# Reviewing a minibinder for a Rhodococcus C-methyltransferase domain

The surface covered by the binder had two parts: a helical stretch of small side chains flanked by arginines, and a neighbouring segment carrying lysine, arginine and a proline-glycine loop. It belonged to a C-methyltransferase domain-containing protein from Rhodococcus. All structures and binding outcomes here were computed, and none was tested by experiment.

Target sequence: MDELVSWLRKSAAEHRRVFAYGAASRAVALFARAGVDRSVMEAVADGSPAKAGRRMPGTDVPIVDLTALRDASPDCILLTIPDLLPEVRAQFPEFEGRWCIPPDSRHGVRWVG

Starting binder: MSKIEEFEKKLDEIIEEAPSFEEIKELLLELGEELMDVVDKEPELWDEASRVYNKYHNWLKEN

Co-folded model of the target and the binder:
Amino acid sequence: MDELVSWLRKSAAEHRRVFAYGAASRAVALFARAGVDRSVMEAVADGSPAKAGRRMPGTDVPIVDLTALRDASPDCILLTIPDLLPEVRAQFPEFEGRWCIPPDSRHGVRWVG
Amino acid sequence: MSKIEEFEKKLDEIIEEAPSFEEIKELLLELGEELMDVVDKEPELWDEASRVYNKYHNWLKEN
Repeated sequence: MDELVSWLRKSAAEHRRVFAYGAASRAVALFARAGVDRSVMEAVADGSPAKAGRRMPGTDVPIVDLTALRDASPDCILLTIPDLLPEVRAQFPEFEGRWCIPPDSRHGVRWVG
Repeated sequence: MSKIEEFEKKLDEIIEEAPSFEEIKELLLELGEELMDVVDKEPELWDEASRVYNKYHNWLKEN
């Protein structure tokens, strides 16, 4: 987990805008364990209307709708549920090359296109 | 009674029955994740779930 927040801090120092995709329970756990906050994560985008305008529990990172995601056009989008990669690529072709997935036991943050 | 109130009762009982702090910490993290799984199915419960999650998350930070 230190690798995720270190990568995010480096991205912020390089002036990259970073969003996450998916305000689900897995993202809540990831942010809590890694110590993610608004200094390194601009927002979490989610397709659920009930979540937009709220904040991630345990942090104060805002949750925004998909229109806000498109308008912001961030440099990197951290996909909190990697299994959704085919779906988000199809839904957001304008973000080709910007998707990242969080570290696991064998890998750091990975650009997946 | 709501699903969130059931989680809050379980979390309160864990703290009151205080095994070791390390055991409390792990159980609270596991139940907190299960609590947030509820809002994947019922997103209208987000605010209530967040209140309960933050109550215990803040407790862990202070202890």

The 63-residue binder initially laid its second helix over target A24, S25, V28 and A29, and its third over target K51, R54, P57 and G58. Each step applied one or more swaps to the reference, meaning the best design so far. Swaps always refer to binder residues.

## Step 1: M36→F

In silico, M36→F should not appreciably alter affinity for the target. The methionine, in the second helix, packed against target S25, V28 and P57, and phenylalanine kept all three partners, while binder E33 added a contact with target S25. The site apparently accepted either large nonpolar side chain. The starting design remained the reference.

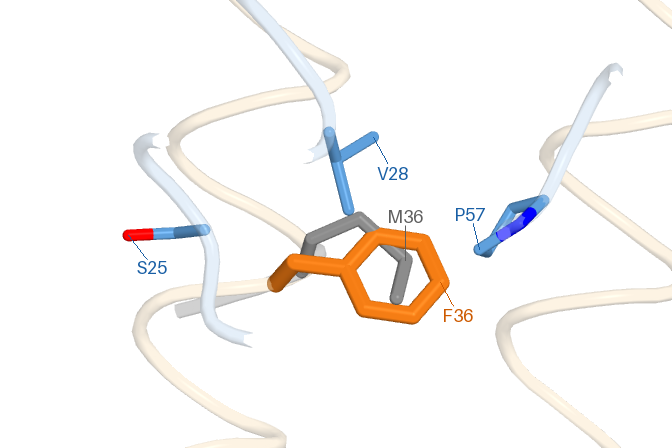
M36→F beside target S25, V28 and P57, with the old side chain gray, the new one orange and target residues blue. Only one of the repeated predictions is pictured each time, with dashes for its possible hydrogen bonds; the text counts only contacts that most of the models share.

## Step 2: L29→E, M36→S, W46→Y

According to the structural model, L29→E, M36→S and W46→Y together decreased binding. The variant could not be placed reliably on the target and was dropped.

Binder L29 had only grazed target R33, but W46, in the third helix, had lain against target K51, R54, M56, P57 and I63 and hydrogen-bonded to the R55 backbone. Shrinking both W46 and M36 probably removed too much packing surface, though the individual costs were not separated.

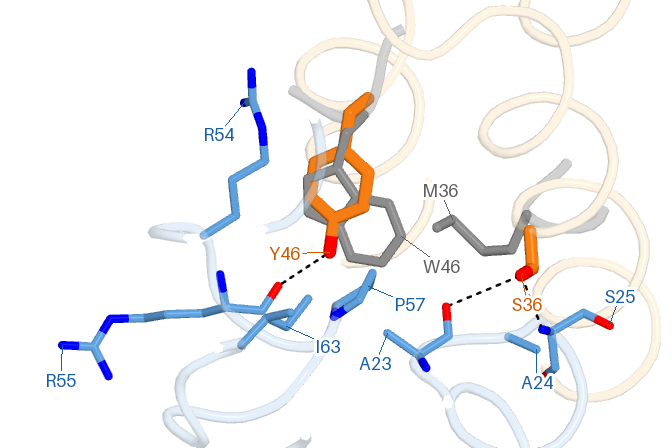
W46→Y and M36→S with target A23, A24, S25, R54, R55, P57 and I63.

## Step 3: D37→E, E44→M, W46→T

D37→E, E44→M and W46→T, within the binding region, were predicted to strongly disfavor binding. No dependable pose emerged, and the reference stood. Binder D37 had hydrogen-bonded to target S25, and E44 had brushed target A50. Threonine is far too small to fill the space of a tryptophan, making that swap the likeliest cause of the three.

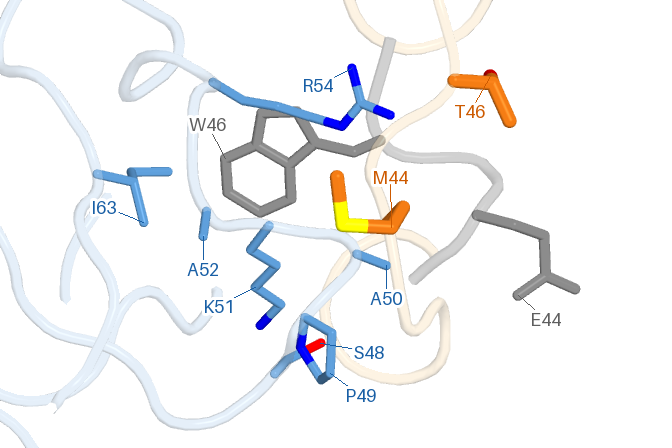
W46→T and E44→M, laid onto the earlier design's pose, near target A50, K51, R54 and I63.

## Step 4: M36→N

In silico, M36→N should lower affinity. This swap alone left the binder without a convincing pose, so methionine stayed. Asparagine is shorter and polar, and presumably could not cover target V28 and P57 as methionine and phenylalanine had.

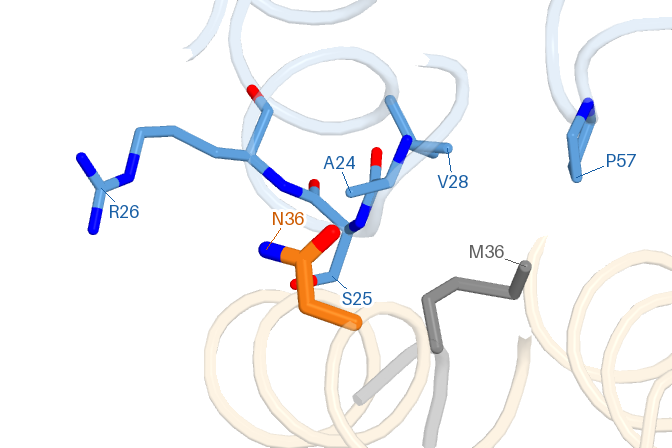
M36→N, laid onto the earlier design's pose, with target A24, S25, R26, V28 and P57.

## Step 5: V39→I, E44→D, D47→E, Y53→L

The structural model indicated weaker binding with V39→I, E44→D, D47→E and Y53→L. The pose became uncertain, and none was kept. Binder V39 and E44 had been marginal to the interface, whereas D47 had formed a salt bridge with target R54, and Y53 had packed against target V28, P57 and G58. Losing the broad tyrosine ring was a plausible cause, as was lengthening the acid.

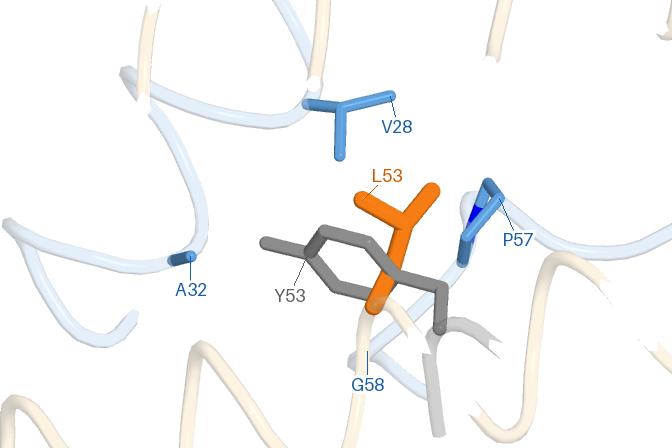
Y53→L with target V28, A32, P57 and G58.

## Step 6: E13→K, L29→F, E33→H, D37→K

E13→K, L29→F, E33→H and D37→K were together predicted to favor binding, and this variant became the reference.

Where leucine had scarcely reached target R33, binder F29 packed against both A32 and R33. Binder H33 kept the glutamate's contact with target A29 and added S25. Binder K37 gave up the hydrogen bond to target S25, and K13, in the first helix, stayed clear of the target. Elsewhere, binder D40 came against target S25, and binder K61 hydrogen-bonded to the target G58 backbone.

Flat rings can cover alanines and the stem of an arginine, which may explain the gain, but no swap was tested alone.

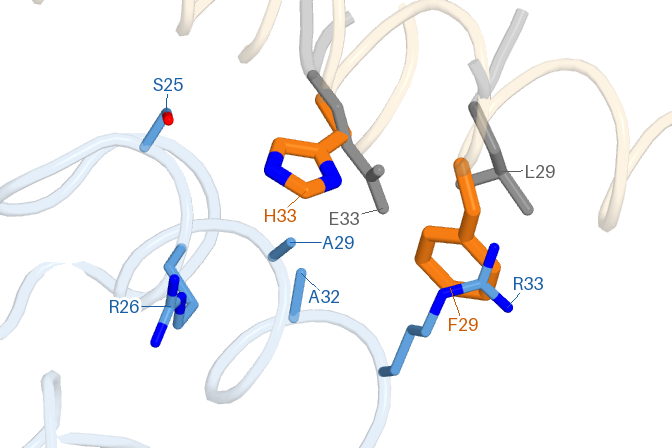
E33→H and L29→F with target S25, R26, A29, A32 and R33.

## Step 7: Y56→F

In silico, Y56→F should reduce affinity, so tyrosine was retained. Neither residue at this third-helix position made lasting contact with the target, yet the bond from binder K61 to target G58 disappeared. Removing the hydroxyl may have subtly shifted the end of the helix.

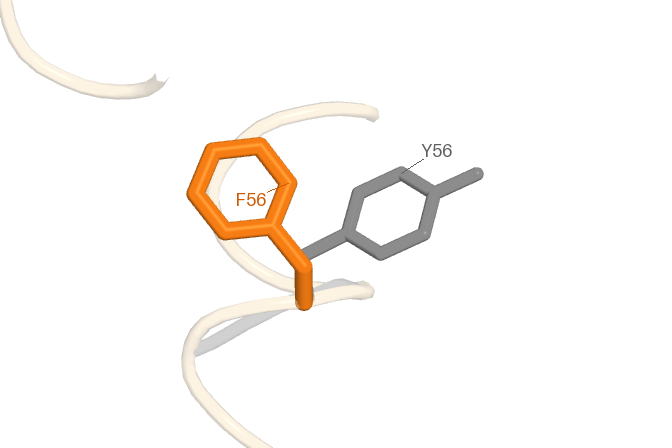
Y56→F, with no target residue close enough to be drawn.

## Step 8: K25→R

According to the structural model, K25→R increased binding, and it entered the reference. The lysine, in the second helix, had no persistent target contact, and the arginine only skimmed target R33. Such slight contact between two positive side chains did not explain the gain.

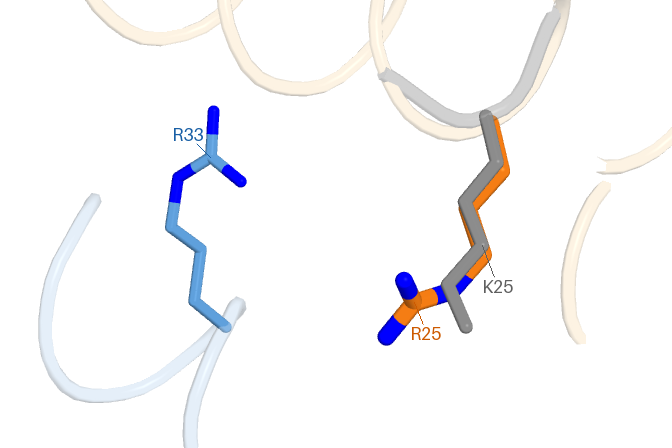
K25→R near target R33.

## Step 9: E6→Q, G32→L, E42→N

E6→Q, G32→L and E42→N were predicted to favor binding, and all were carried forward. They lay in the first helix, the second helix and the following loop, respectively, and none engaged the target before or after. Leucine suits a helix better than glycine does, so a steadier second helix was one possible, untested explanation.

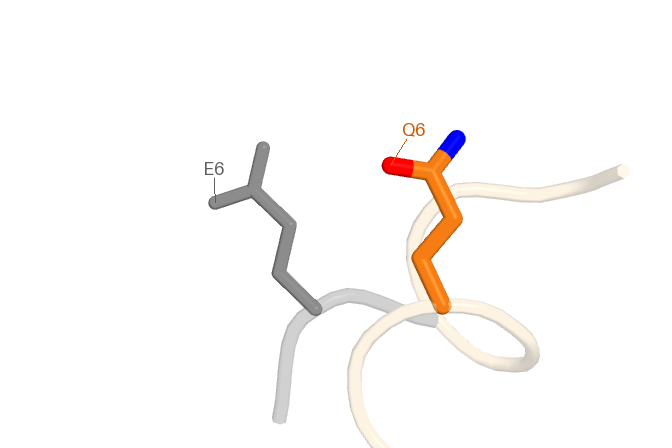
E6→Q, with no target residue close enough to be drawn.

## Step 10: E26→Q, D47→I, K61→H

In silico, E26→Q, D47→I and K61→H should lower affinity, and they were discarded. Two salt bridges vanished: binder E26 with target R33, and binder D47 with target R54, although isoleucine still packed against R54. Binder H61 lost the lysine's faint contact with target G58.

Binder F29 and Y53 also left target A32, and binder H33 traded target S25 for V28. The result suggested that these target arginines were better served by acidic partners than by neutral ones.

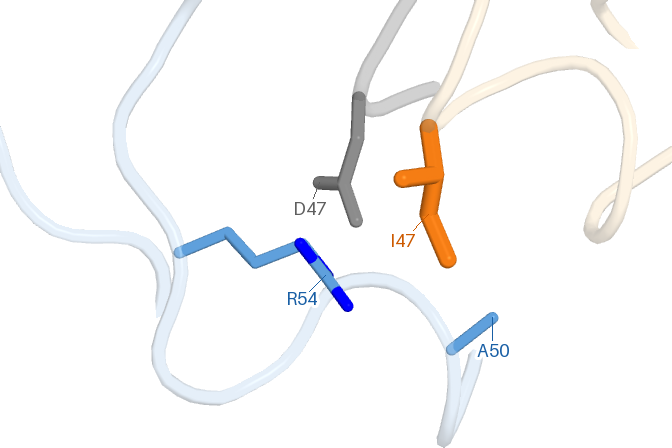
D47→I with target A50 and R54.

## Step 11: M1→P

By the structural model, M1→P increased binding, and the reference took it up. Neither residue at the binder's N-terminus had a stable target contact, so the interface offered no explanation.

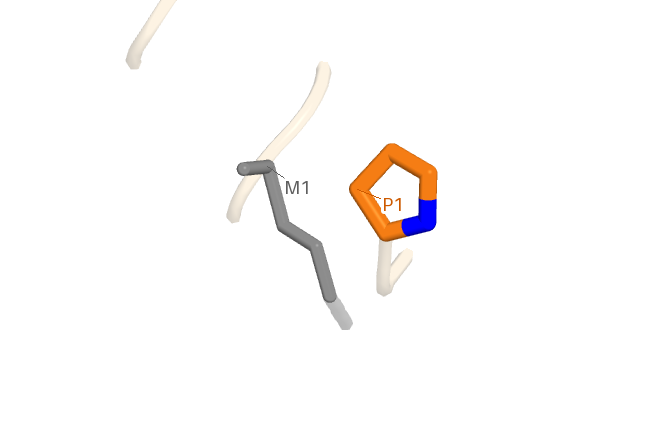
M1→P, with the old binder laid onto the new pose and no target residue close enough to be drawn.

## Step 12: R25→E, W46→D, H57→V

R25→E, W46→D and H57→V, within the binding region, were predicted to disfavor binding severely. The variant had no trustworthy pose and was set aside.

Binder R25 had sat near the like charge of target R33, while H57 had packed against target A32 and G58 and bonded to the G58 backbone. Valine's side chain cannot make that bond. Aspartate might seem a match for target K51 and R54, but it lacks the surface with which tryptophan covered them along with P57 and I63. As in earlier steps, W46 was a leading suspect but was not changed alone.

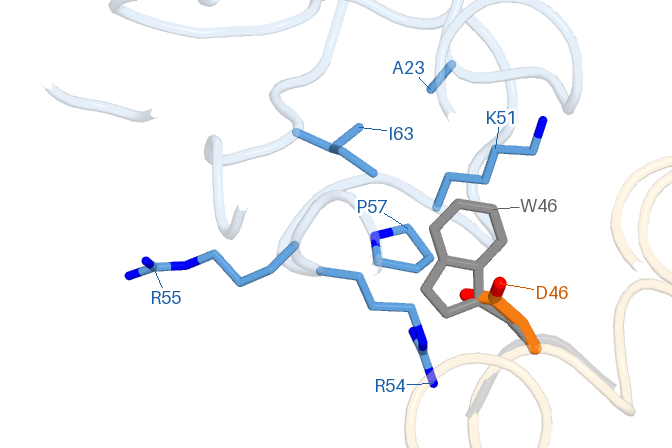
W46→D, laid onto the earlier design's pose, with target A23, K51, R54, R55, P57 and I63.

## Step 13: I4→V, L31→A, N54→D, N63→Q

In silico, I4→V, L31→A, N54→D and N63→Q should weaken affinity, so the reference held. Only binder position 54 contacted the target, and aspartate kept the asparagine's hydrogen bond to the G58 backbone.

The losses appeared along the second helix: binder E26 lost its salt bridge to target R33, binder F29 left target A32, and binder H33 exchanged target S25 for V28. Trimming L31 may have unsettled that helix.

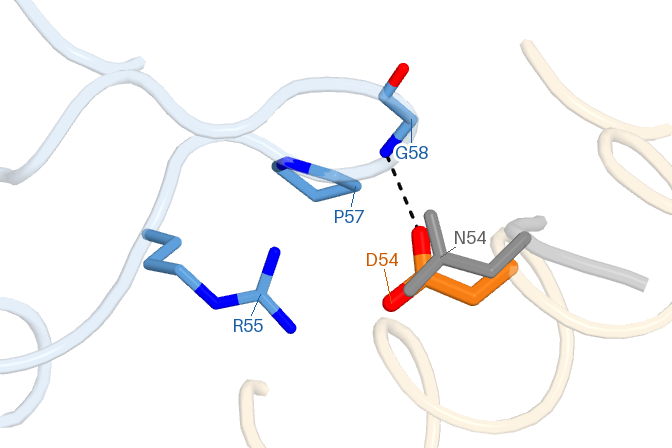
N54→D with target R55, P57 and G58.

## Step 14: S2→G, F29→Y, N54→D, E62→S

According to the structural model, S2→G, F29→Y, N54→D and E62→S decreased binding, and none was adopted. Binder positions 2 and 62 remained off the interface. Binder D54 kept its bond to target G58 and gained a salt bridge with target R55.

However, binder Y29 held target R33 without A32, binder H33 lost target A29, and binder M36 lost target P57. The new charge pair seemingly did not make up for the lost packing.

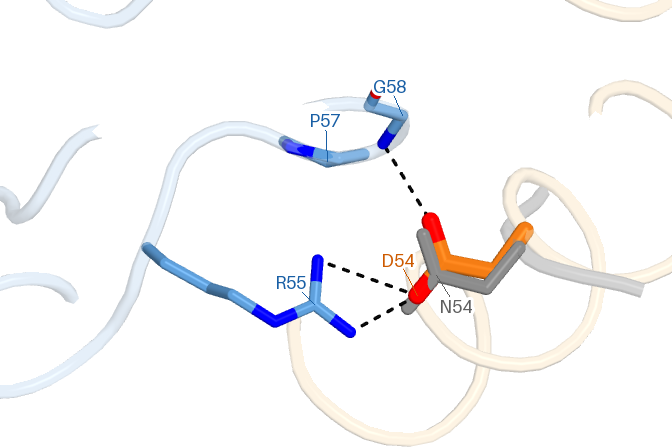
N54→D beside target R55, P57 and G58.

## Step 15: I4→V

I4→V on its own was predicted to favor binding and joined the reference. Neither side chain at this first-helix position engaged the target, leaving the gain unexplained. The result did suggest that the decline in step 13 came from the accompanying swaps.

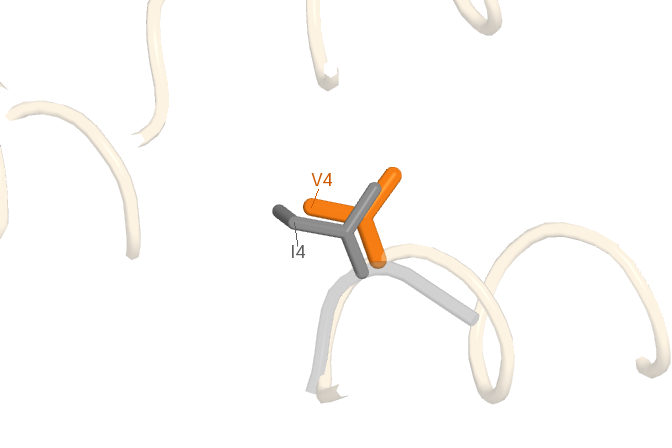
I4→V, with no target residue close enough to be drawn.

## Step 16: S20→T

In silico, S20→T should leave affinity about the same. This loop position had no regular contact with the target as either residue, and the added methyl group seemed to matter little. Serine stayed in the reference.

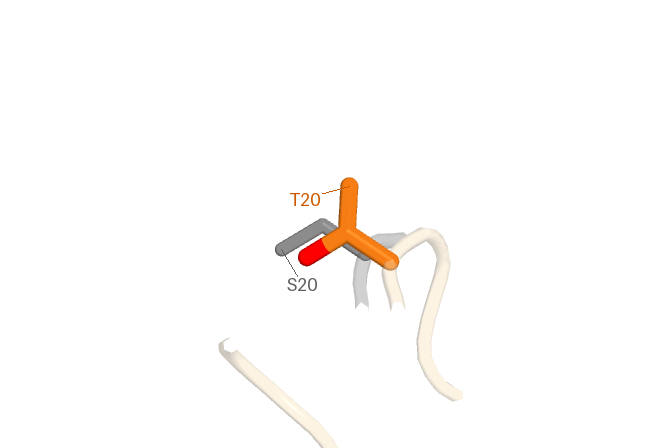
S20→T, with no target residue close enough to be drawn.

## Step 17: R25→Q

The structural model showed decreased binding for R25→Q, so arginine was kept. Glutamine removed the close approach of like charges at target R33 and formed no contact in its place. Simple charge repulsion would have suggested a gain, and the contacts did not reveal why arginine outperformed both glutamine and lysine.

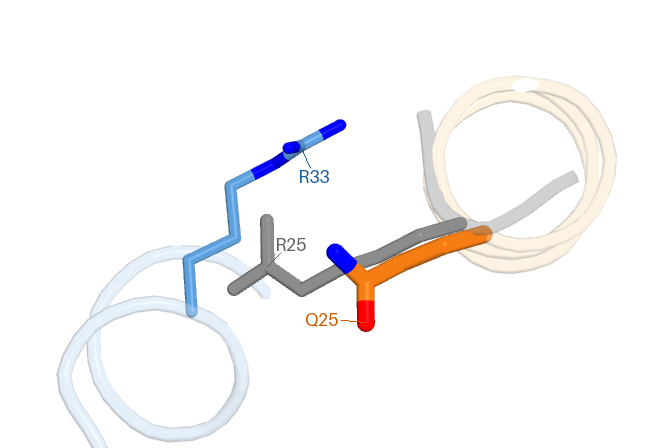
R25→Q near target R33.

## Step 18: H33→I, M36→L, N54→Y

H33→I, M36→L and N54→Y, within the binding region, were predicted to disfavor binding sharply. No reliable pose was found, and the reference was unchanged.

Binder H33 had covered target S25 and A29, M36 had covered target S25 and P57, and N54 had bonded to the target G58 backbone. Branched side chains may have fitted poorly against the target helix, or tyrosine may have crowded the glycine loop. The combination could not distinguish these causes.

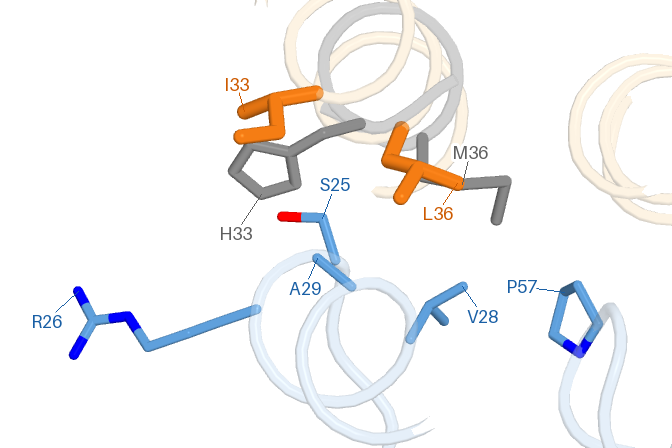
M36→L and H33→I with target S25, R26, V28, A29 and P57.

## Step 19: F29→Y

In silico, F29→Y should greatly lower affinity, and it was not kept. Phenylalanine had packed against target A32 and R33, whereas tyrosine only grazed A32. The added hydroxyl probably kept the ring from seating against both. Tyrosine had also lost one of these partners in step 14, although the decline was smaller in that combination.

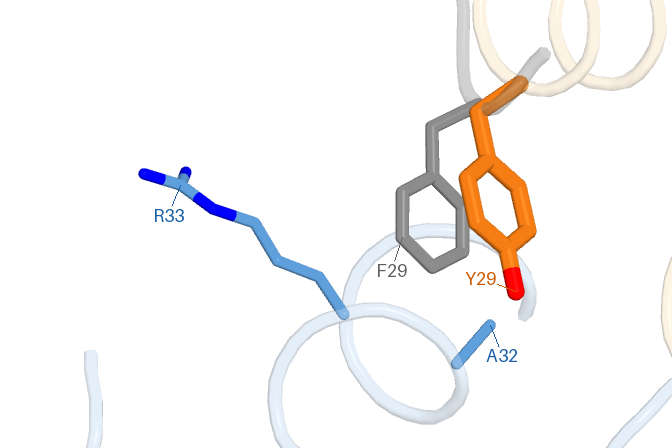
F29→Y with target A32 and R33.

## The resulting design

The best design was the reference set in step 15. It had a confidently modelled interface and far better predicted binding than the start. It carried M1→P, I4→V, E6→Q, E13→K, K25→R, L29→F, G32→L, E33→H, D37→K and E42→N.

Final binder: PSKVEQFEKKLDKIIEEAPSFEEIRELLFELLHELMKVVDKNPELWDEASRVYNKYHNWLKEN

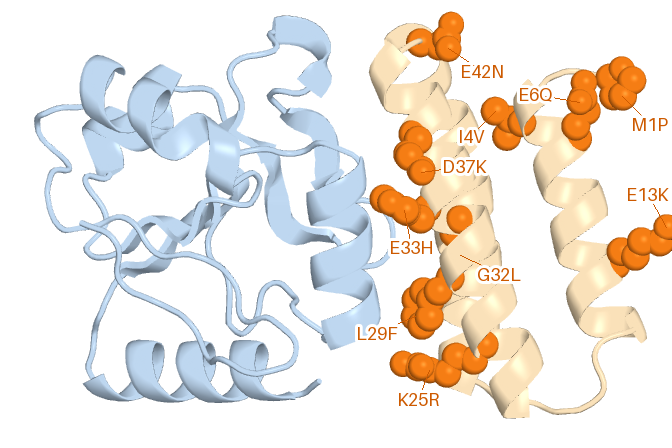
The whole final complex, with the target pale blue, the binder pale orange and side chains that differ from the start as orange spheres.

## What the target wants from a binder

The predictions favored broad side chains over the target's small and nonpolar residues. On the binder's third helix, W46 covered target K51, R54, P57 and I63, and Y53 covered target V28, A32, P57 and G58, with binder S50 also resting on P57. On the second helix, they favored phenylalanine at 29 against target A32 and R33, and a large nonpolar residue, methionine or phenylalanine, at 36. Binder H33, over target S25 and A29, was supported only as part of a group.

Around this packing, the favored designs placed acids at binder 26 and 47, opposite target R33 and R54. Binder D40 hydrogen-bonded to target S25, and binder N54 and H57 to the target G58 backbone. Arginine at binder 25, tyrosine at 56, proline at 1 and valine at 4 were each preferred in single swaps, for reasons that direct contacts did not establish.

The clearest choices to avoid, by prediction, were tyrosine at binder 29 and a short polar residue at 36. Replacing W46, Y53 or N54, or neutralizing the two arginine-facing acids, also accompanied weaker predicted binding, though always alongside other swaps.